User: The target is a SET domain-containing protein, from a family known for methylating lysines. Where does this 84-residue minibinder sit on it?

Target: MIAAVTIGKSPKRGRGVFAVKNIKKGTVIEISPVIVLTPEERKAIEKTLLFHYIFEWGDDKKKAAVALGYVSMYNHSYDANCEYEMEFGKKRMTVRAVKDIKEGEELYINYNATPDDTTPVWFDTK

Starting binder: DKTMKEIIKEVEKEIKEYLKLAKKKGNKEVIKLLKKLQKEFKKFAKQHNKYTDEPDSDVPDGPLAWVLVIRTRKFAKLLEKKIN

Here is the predicted structure of the unmutated complex.
């Protein structure tokens, strides 16, 4: 399910996700399936563009998920108007408005969602 | 909000400054980790710029790319605190 949004050109940031109507705080914008990759499959794509667009998946974050909706198309902001939620068992992601959003506004997600994990992937040995 | 390219440049500068400080203090463990971090982050930045600088490129900065940049910045800062 994806509602109330479209893909458009973001100044300085390539494509992004934009509101096509006013969206109230709390509205579910998107519920999208993911394809889950094993840790080995995640490592195999590290040198590709695809690696930039996955999400860490599972309680230990060693797997990866490729989202099939628009979830990977949102640009980043620390003052984001949207957030995502992962449902590991259901293999899906939900995007929800955390502020009122006006028609034509770009939708942003704060990808600093795990502030206590400070170790880069290159040092996270296993 | 800054773009990922702007933040990447800031992080590269921060790592370079912290490495300089670690060398002044002679902290061999921190020097080793900062050098590895600098090397890997440079590879990431080069890969990111390759994709975003293509004439037809219209991709956003991706979720895991943001996570990598943010974690690198935080890790570099933690290493800087260990210099003394």

Advisor: The modelled site includes the target's aromatic stretch from F51 to F55, a basic segment around R15, and W122 and F123 near its C-terminus. The binder covers it mainly with helices 2 and 3 and the loop between them. All structures here, and all verdicts on whether binding rises, falls or holds, are computed rather than measured. Each trial is compared with the template, the best design so far. Mutations are always in the binder.

User: Would K36R, Q47V and R71P make the binder better?

Advisor: Probably not; predicted binding is far worse. In the template, K36 touches target F123, Q47 hydrogen-bonds to target K47 and H52, and R71 forms salt bridges with target E56 and D117. The variant cannot be placed reliably. Proline removes a charge and could kink helix 3, making R71P the likeliest cause, though it is not isolated.

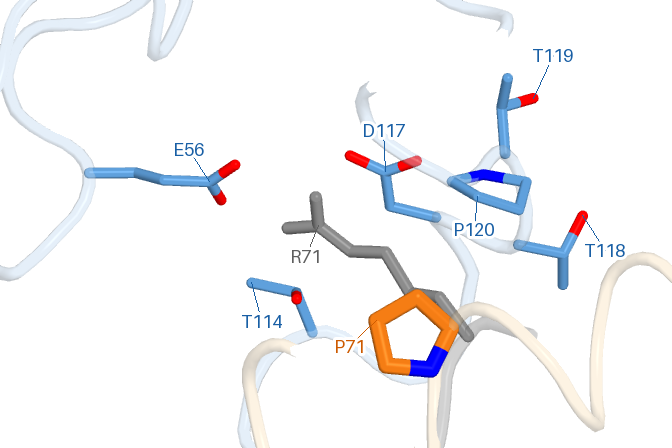
R71P overlaid on the template's pose, with the old side chain gray, the new one orange and target residues, including E56 and D117, blue. Here and below, any dashes link polar atoms that lie close in one sampled model; a bond that most other predictions lack is treated as absent in the text.

User: True or false: V59D with R71M would cost the binder some binding.

Advisor: True, a large loss is predicted, and the binding pose becomes uncertain. V59D puts a charge where the loop rested against target Y53, while methionine at 71 suits a helix but cannot form salt bridges. Either change could be responsible.

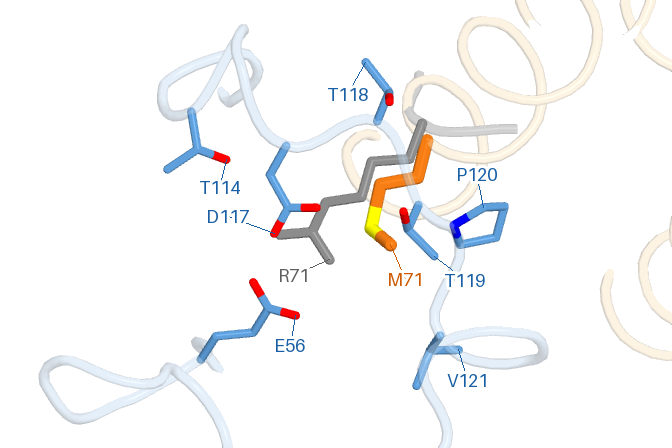
R71M overlaid on the template's pose, near target E56, D117 and T119.

User: Do D1V and Q47N strengthen or weaken the complex?

Advisor: Neither, by prediction. V1 gives up the N-terminal hydrogen bond to target S77. In helix 2, the shorter N47 touches target K47 but no longer hydrogen-bonds to it or to H52. Those bonds seem dispensable, and the template stays.

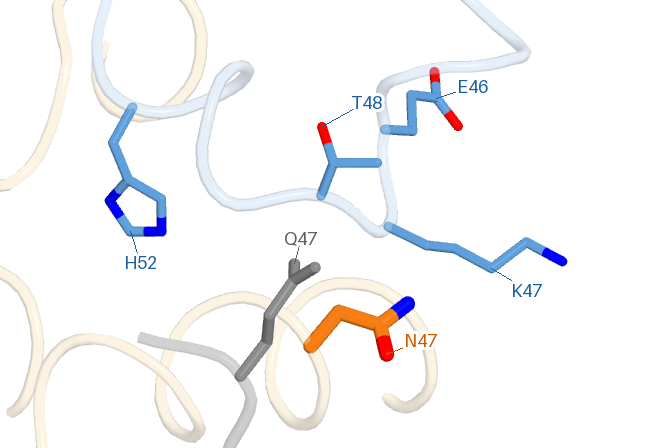
Q47N beside target K47 and H52.

User: Are L33F, G62Y and F75Y bad news for binding?

Advisor: Yes, modelled binding suffers. Position 33 shifts from target F123 to T125. Y62 hydrogen-bonds to target H52, which glycine only grazed, and Y75 adds target T125 to its contacts with P120 and F123. These contacts do not explain the decline, although the loop may need glycine's flexibility.

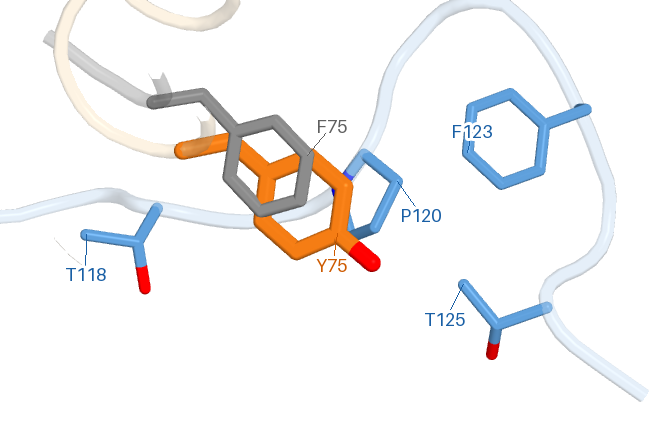
F75Y among target P120, F123 and T125.

User: Would the binder bind better or worse after L37I and P60Y?

Advisor: Worse, the prediction says. I37 keeps target F123 but loses P120 and W122. In the loop, P60 lay against target Y53 and M73, whereas Y60 meets target R13, and D58 loses its backbone hydrogen bond to target R15. Poorer helix packing and a rearranged loop may both contribute.

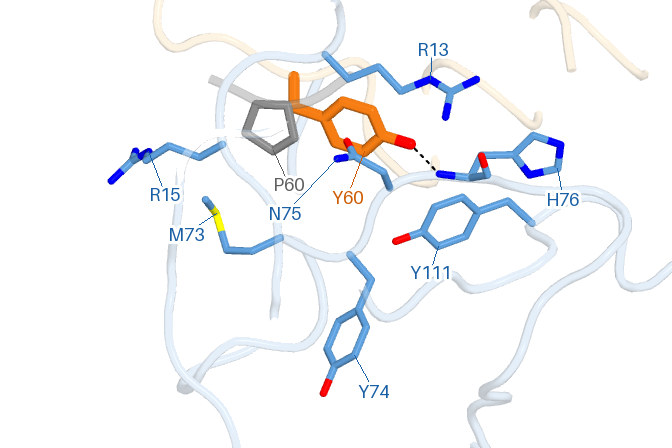
P60Y near target R13, R15 and M73.

User: Would K36R and P63D improve the binder?

Advisor: Probably not; it is computed to be far worse, with no dependable pose. R36 keeps the charge of the lysine beside target F123. P63, at the start of helix 3, nestled among target Y53, F55, S72 and Y111, and burying aspartate's charge among those rings is plausibly costly.

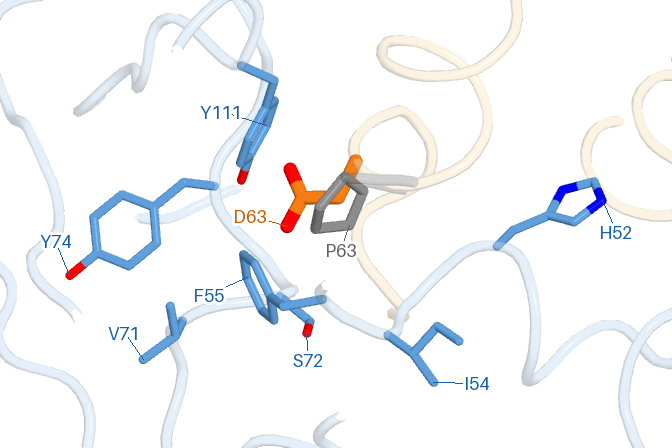
P63D overlaid on the template's pose, near target F55, S72 and Y111.

User: True or false: T3W, D58Y and D61W would sacrifice some binding.

Advisor: True, binding is expected to fall. T3 touched target K12, D58 formed a salt bridge with target R15, and D61 lay near target R13. Swapping two loop acids for bulky rings probably suits this basic patch poorly, but the new contacts are too uncertain to describe.

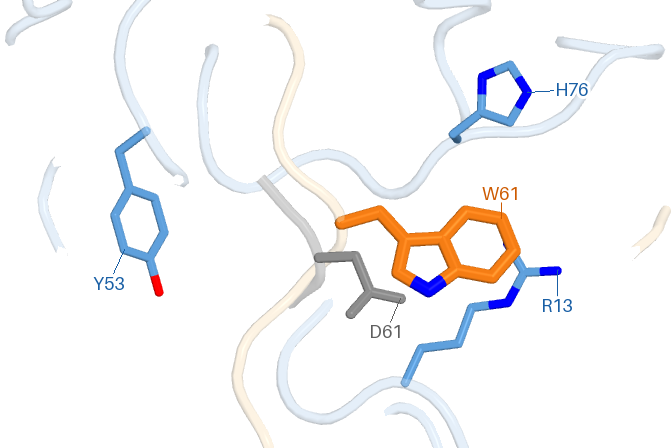
D61W with target R13, Y53 and H76.

User: Do K36V and K74F strengthen or weaken the complex?

Advisor: They are predicted to do neither. V36 lets go of target F123. In helix 3, F74 trades lysine's hydrogen bonds to target N112 and P115 for packing along target P115 to T118. Gains and losses may cancel, and neither mutation is kept.

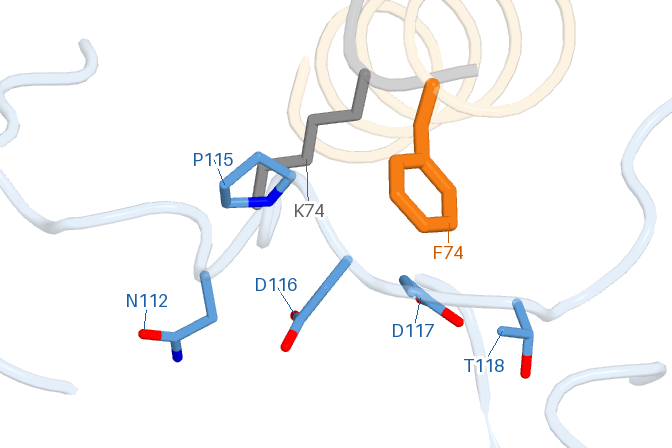
K74F beside target N112 and P115 to T118.

User: Is D61E with F75A bad news for binding?

Advisor: No, the computed effect is neutral. The longer E61 reaches target R13 for a salt bridge, and its backbone hydrogen-bonds to target N75. A75 gives up the ring's packing against target P120 and F123. The effects could be small or offsetting, and the starting design remains the template.

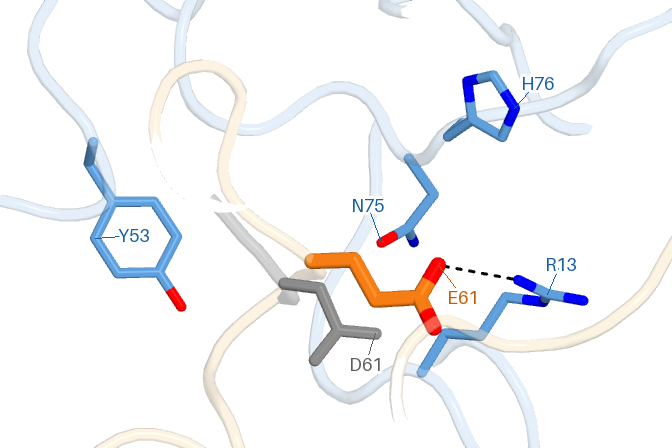
D61E near target R13 and N75.

User: Would binding be better or worse after L37Y, W66Y and L78T?

Advisor: Better, by prediction, so this becomes the template. In helix 3, Y66 keeps tryptophan's contacts with target H76 and Y111, adds Y78, and hydrogen-bonds to both H76 and Y78. A ring tipped with a hydroxyl seems well matched to these polar aromatics. Y37 also gains a hydrogen bond to the backbone of target V121, while T78 leaves target T118, so no single mutation can take the credit.

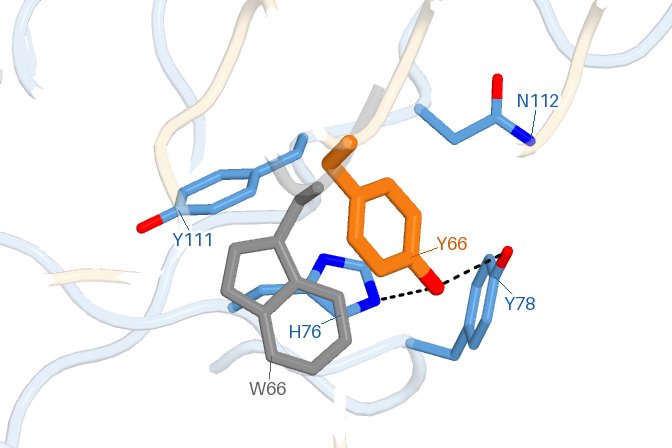
W66Y among target H76, Y78 and Y111.

User: Would D1N, D58E and P63E make this template better?

Advisor: Probably not; modelled binding is far worse, and no trustworthy pose emerges. D1 bonded to target S77 and Y78, and D58 paired with target R15, but their replacements are chemically mild. The stronger suspect is E63, another acid where proline met target F55 and Y111.

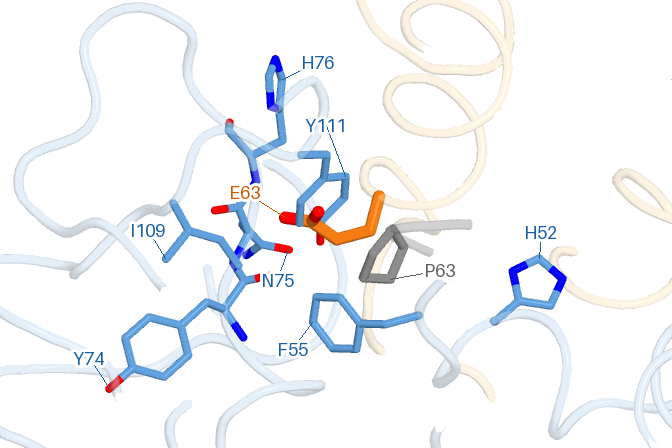
P63E overlaid on the template's pose, near target F55 and Y111.

User: True or false: Y37L, A65P and F75A would cost some binding.

Advisor: False; a gain is predicted, and all three enter the template. The restored L37 drops the bond to target V121 but keeps W122 and F123. P65 touches target F51 as alanine did, and A75 loses target P120. Elsewhere, L64 gains target E46 and T72 gains target W122. Proline often suits a helix's first turn, so it may steady helix 3, though this trial does not isolate it.

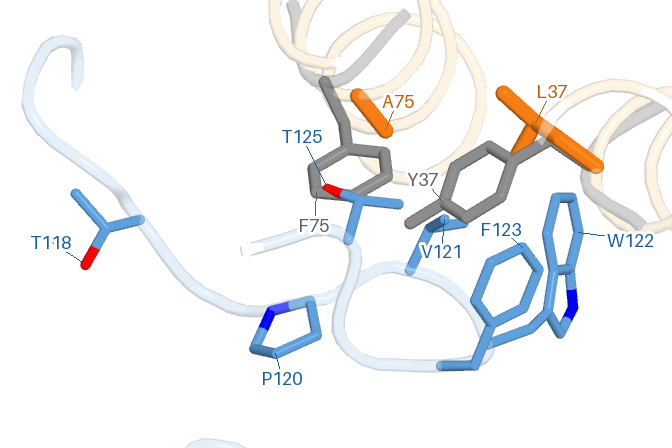
Y37L and F75A near target P120, V121, W122 and F123.

User: Do P60E and P63L strengthen or weaken the complex?

Advisor: They weaken it greatly in the prediction, leaving its arrangement unresolved. P60 lay against target H52 and Y53, and P63 against target F55 and Y111. Leucine is nonpolar, so proline's shape may matter at 63, but the new charge at 60 could also be to blame.

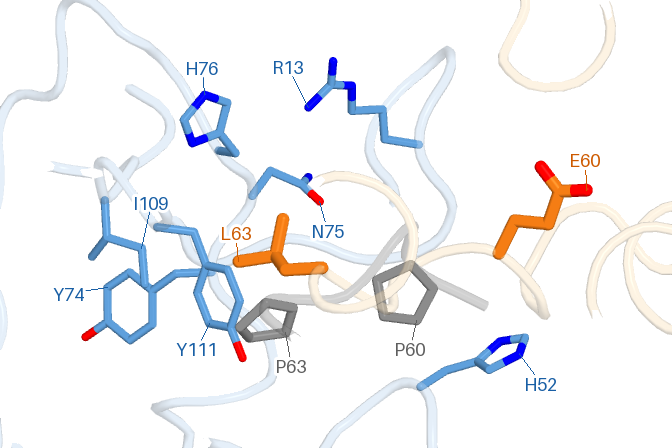
P63L and P60E with target R13, H52 and Y111.

User: Are Y51L, P60S and K82R bad news?

Advisor: Yes, binding is expected to suffer. In helix 2, L51 keeps target H52 but loses T48 and L49. S60 leaves target H52 and Y53 to hydrogen-bond with the backbone of R15. R82 preserves lysine's bond to target T125, which suggests the cost lies in lost packing at 51 or 60.

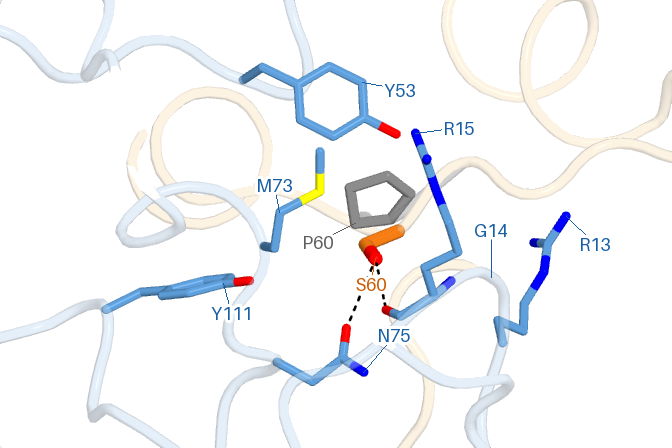
P60S near target R15 and Y53.

User: Would it bind better or worse after E40W, L68I and L79V?

Advisor: Worse, as modelled. E40 rested against target W122, whereas W40 only brushes target T125, and the binder's F41 and F44 lose W122 too. I68 still meets target F51, but V79 no longer holds target T125. The bulky tryptophan may disturb how helix 2 sits.

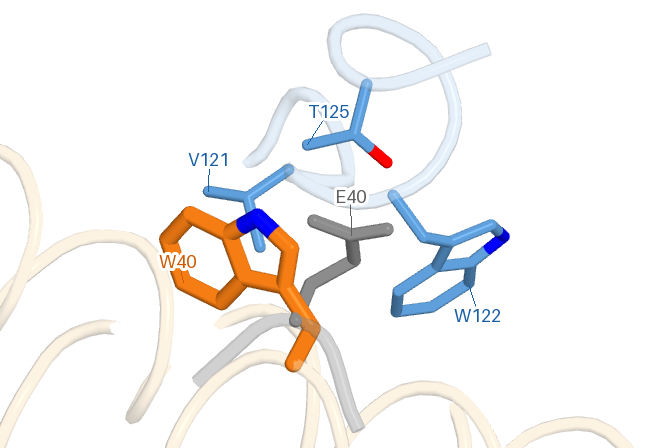
E40W with target V121, W122 and T125.

User: Would Y51I, P63V and R71P make the binder better?

Advisor: Probably not; the prediction is far worse and offers no reliable pose. The mutations remove the tyrosine against target T48, L49 and H52, the proline against target F55 and Y111, and the arginine paired with target E56 and D117. A proline in the middle of helix 3 probably compounds the damage.

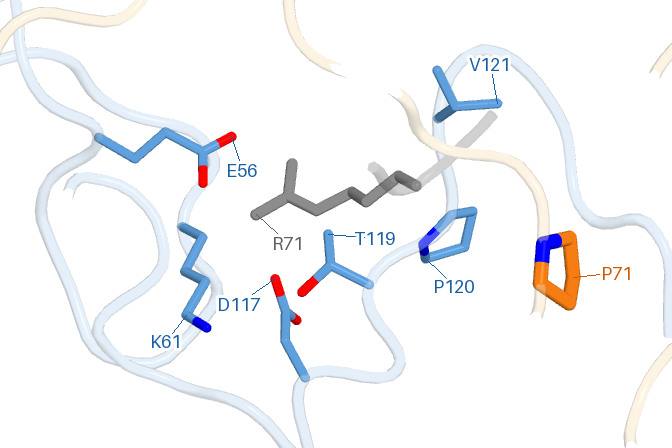
R71P overlaid on the template's pose, near target E56, K61 and D117.

User: True or false: M4A with H48F would cost some binding.

Advisor: False; computed binding improves, and both join the template. Position 4, in helix 1, has no lasting target contact before or after. In helix 2, F48 lies against target H52 as histidine did. Q47 gains target F51 and L64 regains a backbone hydrogen bond with target I54, while R71 loses its salt bridge to target D117. The less polar ring may pack better, but the contacts do not settle the cause.

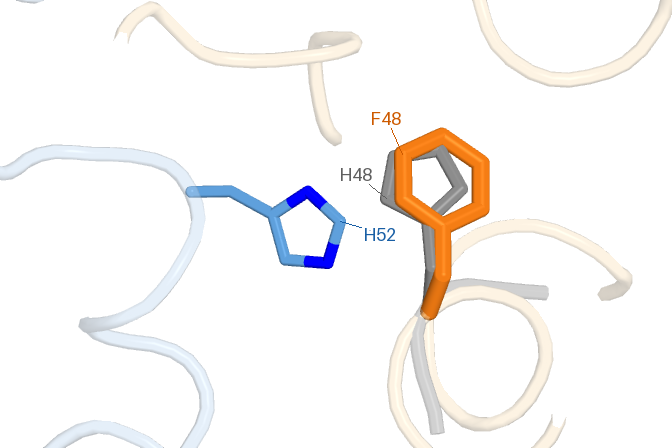
H48F beside target H52.

User: Do D1E, P65A and T78L strengthen or weaken the complex?

Advisor: They are predicted to weaken it. E1 keeps the hydrogen bonds to target S77 and Y78 and adds one to R13, while position 78 has little target contact either way. A65 keeps target F51 but loses H52. Giving up that contact and proline's rigidity may outweigh the added bonds.

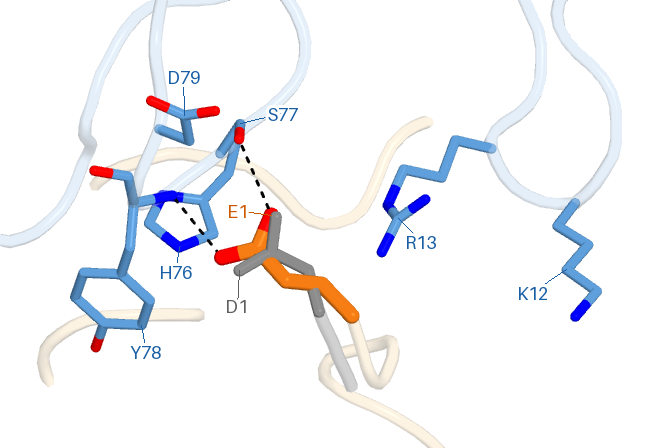
D1E near target R13, S77 and Y78.

User: Which design is best overall?

Advisor: The template from the trial of M4A and H48F, which is predicted to bind far better than the start. It carries M4A, H48F, A65P, W66Y, F75A and L78T.

Final binder: DKTAKEIIKEVEKEIKEYLKLAKKKGNKEVIKLLKKLQKEFKKFAKQFNKYTDEPDSDVPDGPLPYVLVIRTRKAAKTLEKKIN

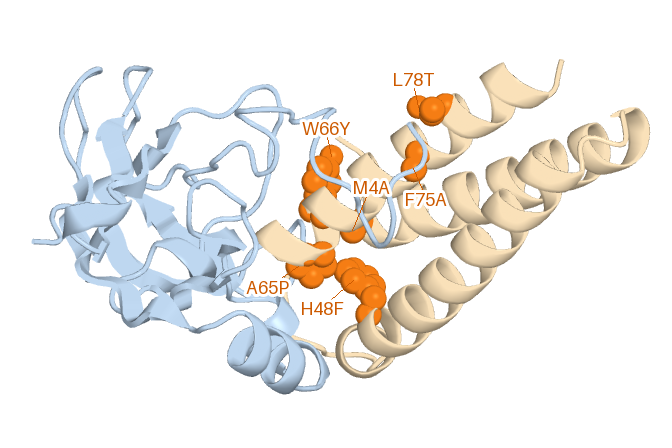
The final complex, with the target pale blue, the binder pale orange and side chains that differ from the start as orange spheres.

User: What does this target want from a binder?

Advisor: Since the mutations came in groups, preferences at single positions are inferences. The predictions favor compact, rigid residues around the start of helix 3: P60 against target Y53, P63 against target F55 and Y111, and P65 against target F51 and H52. Alongside them, L64 supplies nonpolar packing and a backbone bond to target I54. They also favor a hydrogen-bonding aromatic at 66 for target H76 and Y78, arginine at 71 for target E56, and loop acids at 58 and 61 for target R15 and R13.

On helix 2, they favor nonpolar L37, F41 and F44 around target W122, and aromatic F48 and Y51 near target H52. Positions 1, 36, 47, 74 and 75 look more tolerant. They disfavor replacing P60, P63 or R71, particularly with an acid at 63 or a mid-helix proline at 71, and putting bulky rings in the loop or at position 40. Extra contacts alone are no guarantee of better predicted binding.